User: This is a nanobody designed against a YqcC family protein from Gammaproteobacteria.

Target sequence: MRRGVRLGELLLDLEAALRKAALWESQPPDPQALASTEPFCIDTLDFCQWLQFVFLPRMHEILDAGLPLPDKCAIAEMAEVHFAAVATSCDSVMQVLRRIDAVVAEKPGFPVRR

Starting nanobody: QVQLVESGGALVQPGGSLRLSCAASGFDVGAYLIRWYRQAPGKEREWVAGMFAFLGLYSYEDSVKGRFTISRDDARNTVYLQMNSLKPEDTAVYYCNVLKLGNYWGQGTQVTVSS

Predicted complex (target, then binder):
């Protein structure tokens, strides 16, 4: 299975995991939160809002536009810090994020031979 | 363990250029949010530029847009800040930052823009 297809499936799994954990918001953030003075709204969105409104749309854009797929990602480590700091336990979200990091770290575009 | 070491700061004339380097160890610069900040004497540290290379996202503070460019060299695990058309108000200590298990900072490199 190609990396892009597996990433696309994992992005859908991430949305599903966020919805199941009641971490998916039905309304967009305040425009002021999106007009952050720090890069990529990292200071004005909580981490799950950031996943929903920044990370997922950008990853879908990369896949849909055929842009070069990333080959490095530590999104699960960012999530570990967040979830350790709050009372919410989200094992399913963490599991999906670890799989996203793992698929991203695979070598792009070259067949693996045994 | 995370380390960041900035270099390349110098005295330059207005309109000049400099390239700052941030040599990183203990993490891969392509996988994390990397930012440049600066602090002028008697002022608060302010954000200058940010790179989330994993997402192909780059952002700049309004006063440096079109003049400064953040980039990276994966082979050297180093982040750069190319600064063009330098002005006296760009005079500051420049700091490299990574957001990982908290914020990690280098020691800074002094940039002075003066005639």

How does it sit on the target?

Advisor: Every structure and outcome here is a computed prediction, untested by experiment. Numbering is sequential along each chain, without an antibody scheme.

The binder's CDR2 supplies a hydrophobic patch: F52, F54, L55 and L57 cover target residues including F40, W50, F55 and M59. In CDR1, D28 forms a salt bridge with target K72, A31 lies against target K72 and C73, and Y32 hydrogen-bonds to target E77. CDR3 reaches that glutamate through K100 and L101, while the binder's L33, R35, Y37 and W47 meet the target loop from T37 to I42.

This is the first template, the best design so far, on which each new design is built.

User: What does A31F+R35H do in CDR1?

Advisor: It is predicted to weaken binding, and no reliable pose emerges. Phenylalanine may crowd target K72 and C73, while mostly neutral histidine is a poor stand-in for the arginine paired with target E38. Either could be responsible.

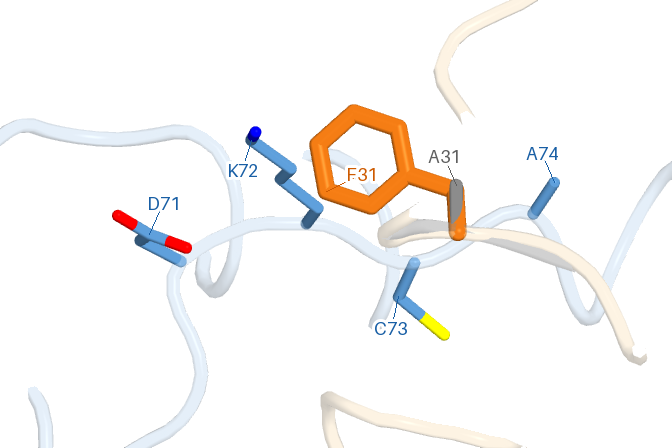
A31F overlaid on the earlier pose near target D71 to A74, with the old side chain gray, the new one orange and target residues blue. These views use one predicted model apiece and draw its polar contacts as dashes; a bond that most other predictions lack is treated as absent in the text.

User: And D28S+A31L, in the same loop?

Advisor: The calculation disfavors it and leaves its placement uncertain. Serine removes the charge that paired with target K72, and leucine adds bulk beside that same lysine.

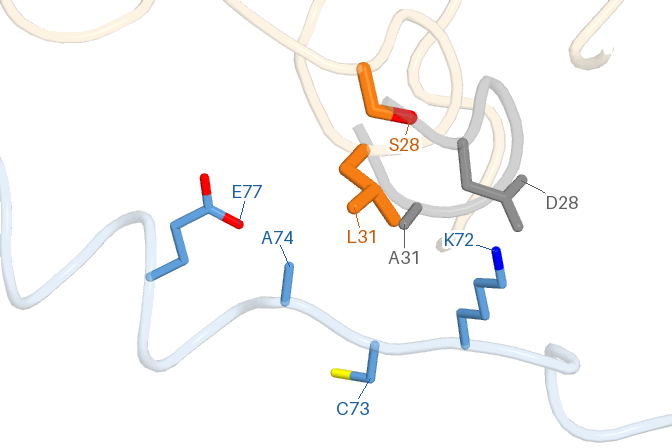
D28S+A31L with target K72, C73, A74 and E77.

User: How about Y32F+R35N?

Advisor: Predicted binding weakens, with no dependable structure to inspect. The pair removes both the hydroxyl that bonded to target E77 and the charge that met target E38, so lost polar anchoring is a plausible cause.

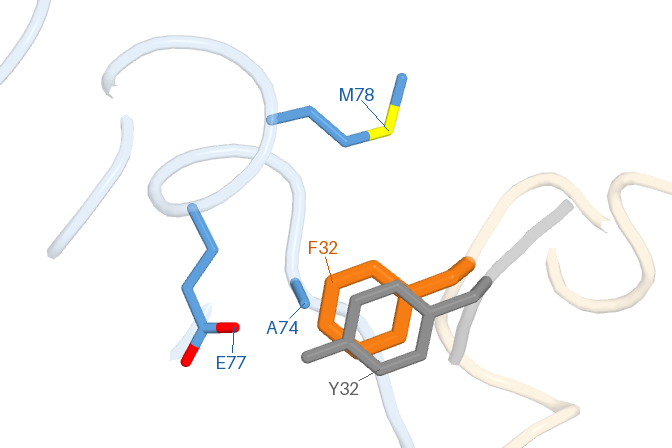
Y32F beside target A74, E77 and M78.

User: What happens with A31I+F52Y, across CDR1 and CDR2?

Advisor: It is disfavored by the calculation, which cannot place it convincingly. Branched isoleucine may fit poorly against target K72 and C73, and tyrosine brings a polar hydroxyl to where the binder's F52 rested on target F40 and W50.

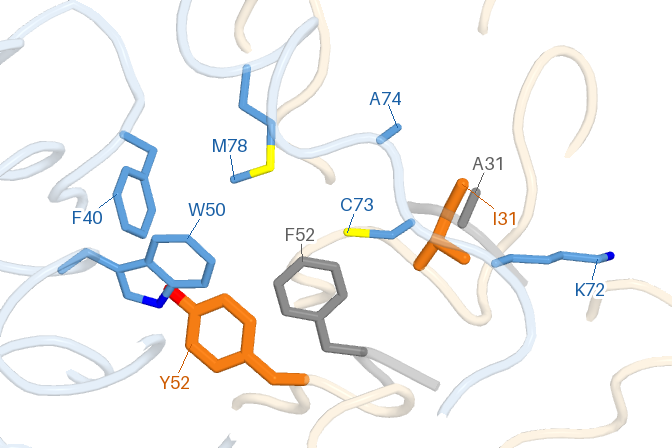
A31I+F52Y with target F40, W50, K72 and C73.

User: What about A31G+F54Y?

Advisor: This design is predicted to weaken binding, and its pose is unresolved. Glycine gives up the methyl against target K72 and C73 and may loosen CDR1. Tyrosine adds a hydroxyl to a ring surrounded by target F55, M59, P70, K72, C73 and V104. Their effects cannot be separated.

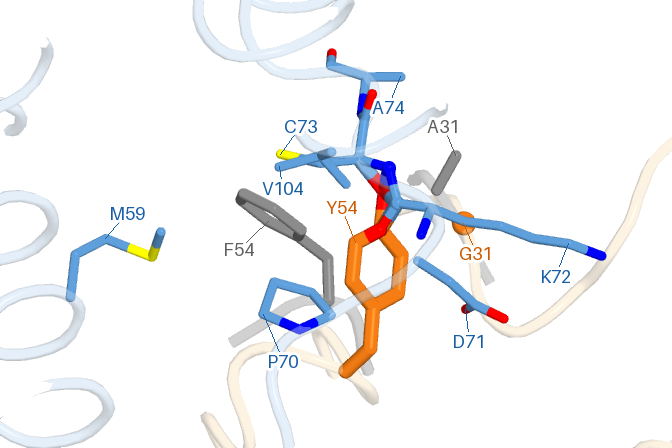
A31G+F54Y near target M59, P70, K72, C73 and V104.

User: How does F52M+G56Q fare in CDR2?

Advisor: The calculation favors it, and it becomes the template. Flexible methionine keeps the contacts with target F40 and W50. Glutamine retains the backbone hydrogen bond to target R58 and adds a bond to the backbone of target P68. Meanwhile, the binder's F54 loses contact with target F55, P70 and K72. The new bond may outweigh that loss, though neither substitution is tested alone.

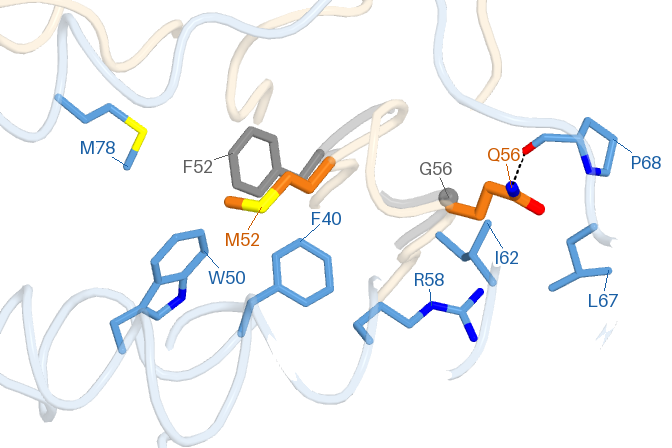
F52M+G56Q with target F40, W50, R58 and P68.

User: On that template, what does L33G+F54L do?

Advisor: It is predicted to weaken binding greatly, with no credible pose. Glycine strips away the CDR1 side chain that covered target P39, F40 and I42, and leucine replaces the CDR2 ring against target C73. Both changes probably cost hydrophobic packing.

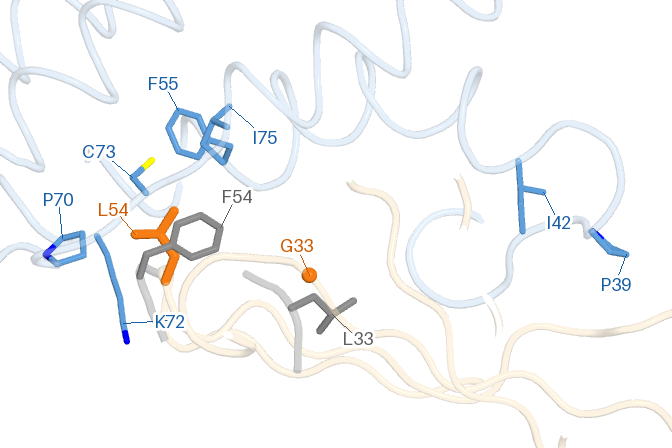
L33G+F54L near target P39, I42, F55 and C73.

User: And L57F+Y58F in CDR2?

Advisor: The calculation strongly disfavors it and settles on no clear arrangement. The binder's L57 fitted against target F40 and R58, where a rigid ring may be too bulky. Its Y58 only grazed target F40, so any cost of losing that hydroxyl could lie within the nanobody.

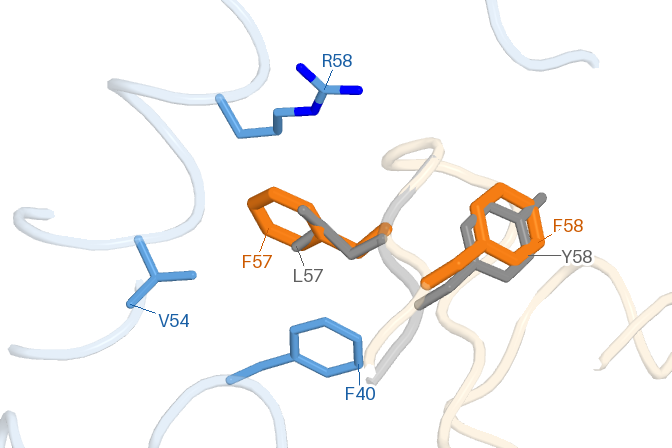
L57F+Y58F with target F40, V54 and R58.

User: What does L101R+G102R do in CDR3?

Advisor: It is predicted to strengthen binding, and both substitutions join the template. R101 keeps leucine's packing against target E77 and V81 and adds salt bridges to target E77 and E80. Arginine's long stem and charged tip seem well matched to this partly greasy, partly acidic helix face. Position 102 makes no lasting target contact before or after, so its contribution is unclear.

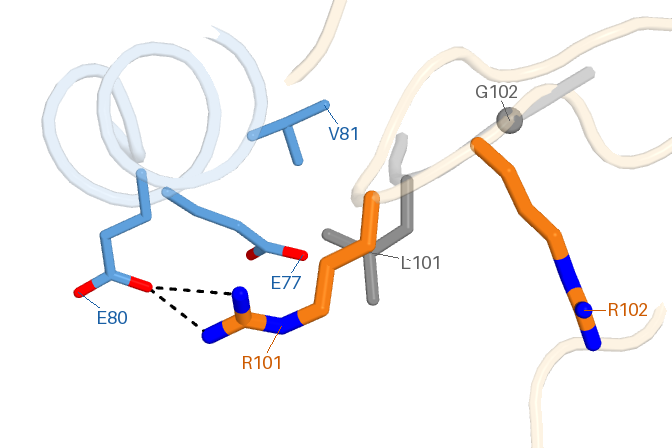
L101R+G102R with target E77, E80 and V81.

User: What about K100N+R101W, in that loop too?

Advisor: Binding is predicted to weaken. N100 still touches target E77, with a hydrogen bond replacing the salt bridge. W101 lies against target I42, F47, M78 and V81 but gives up the salt bridges to E77 and E80. The extra hydrophobic contact apparently does not repay the lost charge pairing.

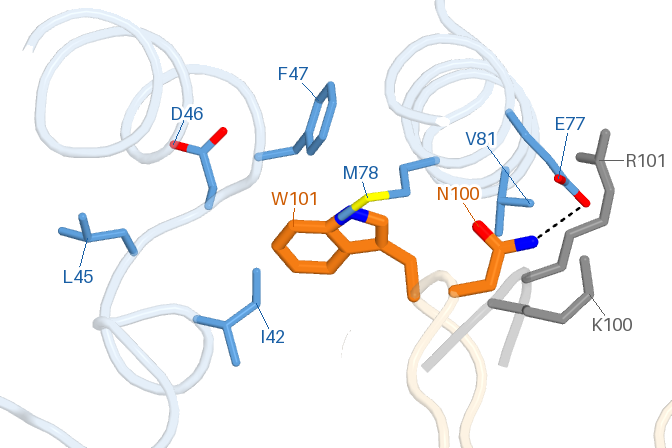
K100N+R101W near target I42, F47, E77, M78 and V81, with the earlier binder overlaid on the new pose.

User: How does D28W+L99K fare?

Advisor: It is heavily disfavored, and the calculation finds no trustworthy pose. Tryptophan puts a large ring where the binder's aspartate met target K72. In CDR3, L99 only brushed target I42, but a charge there might disturb a hydrophobic spot or the loop itself.

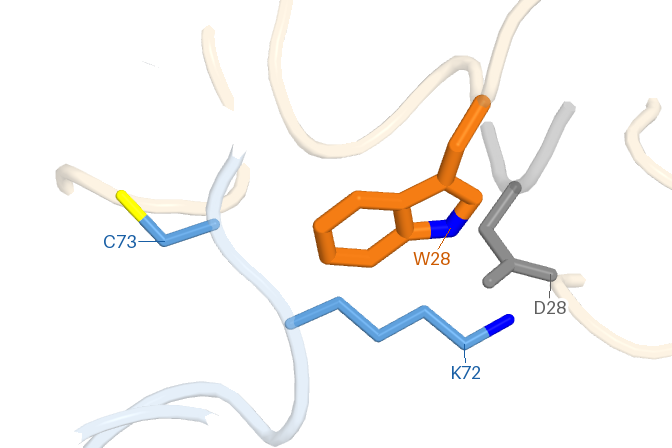
D28W beside target K72 and C73.

User: And L57P+K100L?

Advisor: A large weakening of binding is predicted, with the placement left in doubt. Proline may distort CDR2 where leucine lay against target F40 and R58, and L100 cannot replace lysine's salt bridge to target E77.

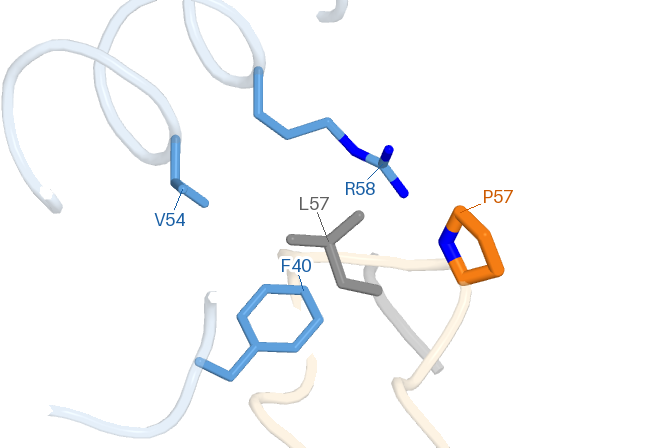
L57P with target F40, V54 and R58.

User: What happens with D28Q+F54W?

Advisor: The calculation disfavors it by a wide margin. Q28 still rests on target K72, and W54 extends from target C73 to F55, M59, P70 and I75 as well. These contacts do not explain the result. Losing the negative charge near K72, or strain from the larger ring, might contribute.

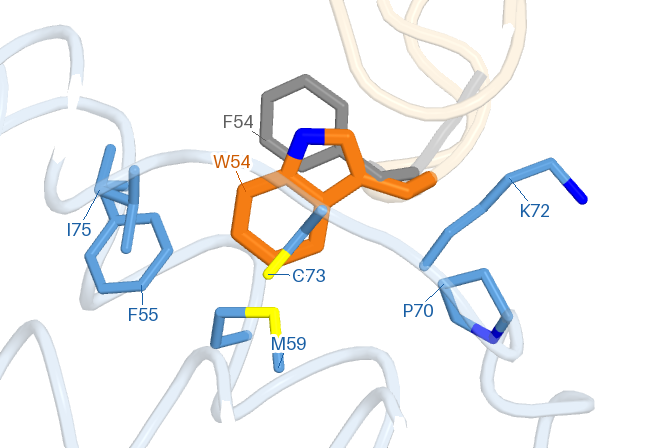
F54W among target F55, M59, P70, C73 and I75.

User: How about D28Y+R101K?

Advisor: This pair is predicted to weaken binding. Y28 stays against target K72, and the binder's F54 gains contact with target P70. K101, however, touches only target V81, losing the salt bridges to E77 and E80. Arginine's reach and broad tip may matter beyond its charge, though the change at 28 could share the blame.

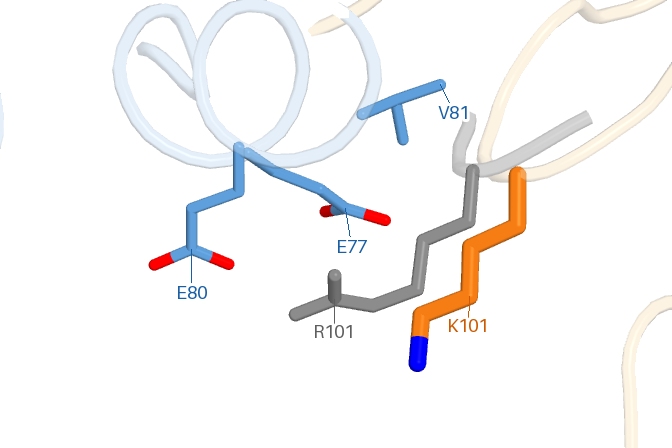
R101K beside target E77, E80 and V81.

User: What does M52W+L57V do in CDR2?

Advisor: It is disfavored by the calculation. W52 adds target M78 to F40 and W50, and the shorter V57 still meets target F40 and R58. Elsewhere, the binder's F54 regains target F55 while its L33 loses target I42. The bulky ring may shift the fit, but the contacts give no clear cause.

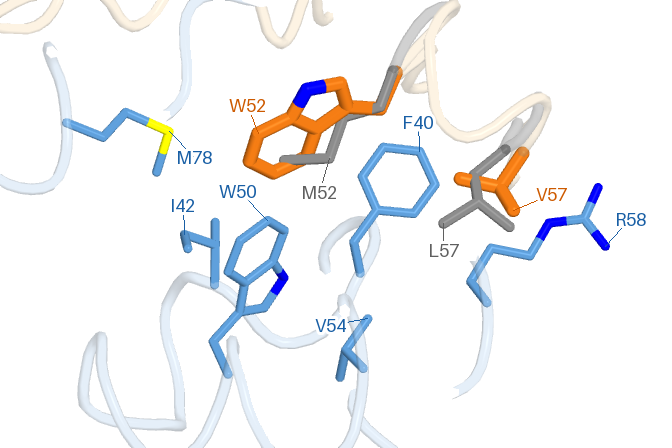
M52W+L57V with target F40, I42, W50, R58 and M78.

User: And G30E+F54Y, across CDR1 and CDR2?

Advisor: The pair is predicted to strengthen binding and is carried into the template. Where glycine only skimmed target K72, E30 lies against target D71 and hydrogen-bonds to its backbone, despite their like charges. Y54 keeps target C73 and adds P70. Both may improve the hold on this loop. F54Y also appeared in the disfavored design with A31G, so its effect may depend on context, or E30 may supply the gain.

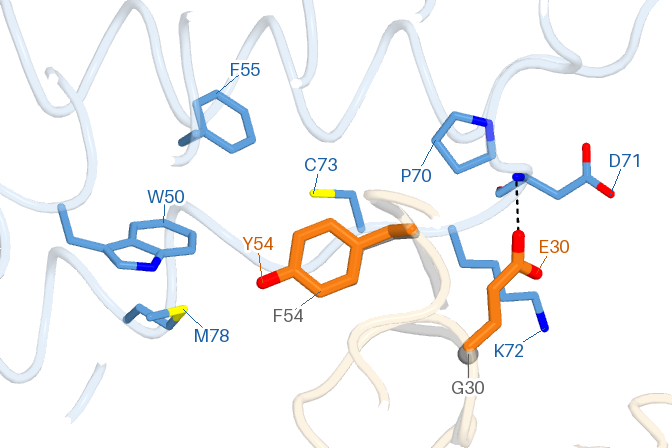
G30E+F54Y near target P70, D71, K72 and C73.

User: What about Y32F+S59T?

Advisor: Predicted binding weakens sharply. F32 still lies on target A74 and E77 but loses the hydrogen bond to E77, while CDR2's T59 keeps target F40 and adds P39. The missing hydroxyl is the likelier cause, consistent with the earlier Y32F design, although neither isolates it.

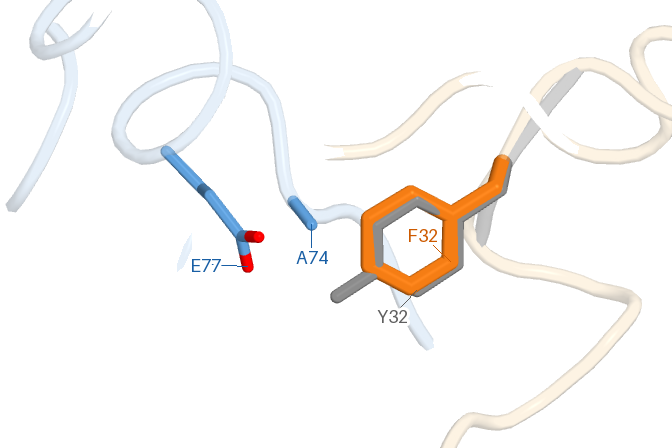
Y32F beside target A74 and E77.

User: How does A31W+G50F fare?

Advisor: The calculation strongly disfavors it, and no convincing pose results. Large rings replace the alanine against target K72 and C73 and the CDR2 glycine at the edge of target P39 and F40. There may be too little room at either site.

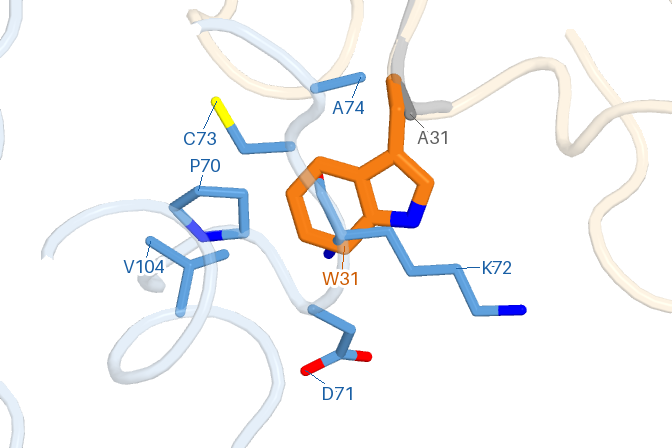
A31W overlaid on the earlier pose, near target P70 to A74 and V104.

User: Which design is best overall?

Advisor: The one carrying G30E+F52M+F54Y+G56Q+L101R+G102R. It is predicted to bind far more strongly than the start, with moderate confidence in the modelled interface.

Its sequence: QVQLVESGGALVQPGGSLRLSCAASGFDVEAYLIRWYRQAPGKEREWVAGMMAYLQLYSYEDSVKGRFTISRDDARNTVYLQMNSLKPEDTAVYYCNVLKRRNYWGQGTQVTVSS

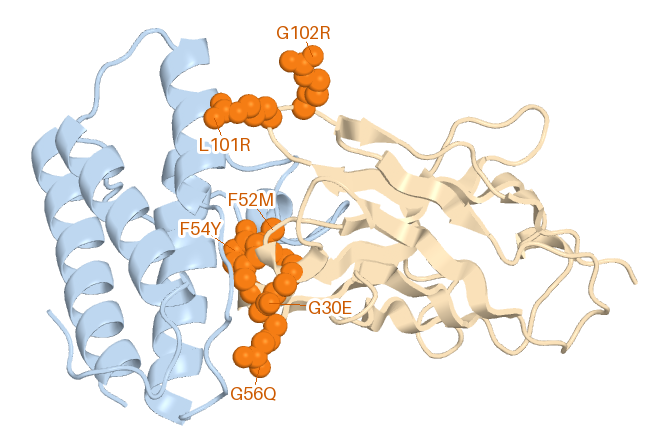
The final complex, with the target pale blue, the binder pale orange and side chains that differ from the start as orange spheres.

User: What does this target want from a binder?

Advisor: The predictions favor a hydrophobic core with polar anchors around it, though paired substitutions make each position's role an inference. Medium-sized nonpolar side chains at binder positions 33, 52, 55 and 57 cover the target surface around F40, I42, W50 and F55, with W47 against target T37 to P39.

At the target's acidic helix, they favor lysine at binder position 100, arginine at 101 and tyrosine's hydroxyl at 32, all engaging target E77, with the arginine also reaching E80. Along the target loop from P68 to C73, the favored binder has glutamine at 56 and glutamate at 30 bonding to backbone, aspartate at 28 facing target K72, and tyrosine at 54 against target P70 and C73.

The calculation argues against removing those charges or the Y32 hydroxyl, stripping L33, or replacing A31 or L57. Added bulk also warrants caution: tryptophan at binder position 52, 54 or 101 touches more of the target, yet each of those designs is predicted to bind more weakly.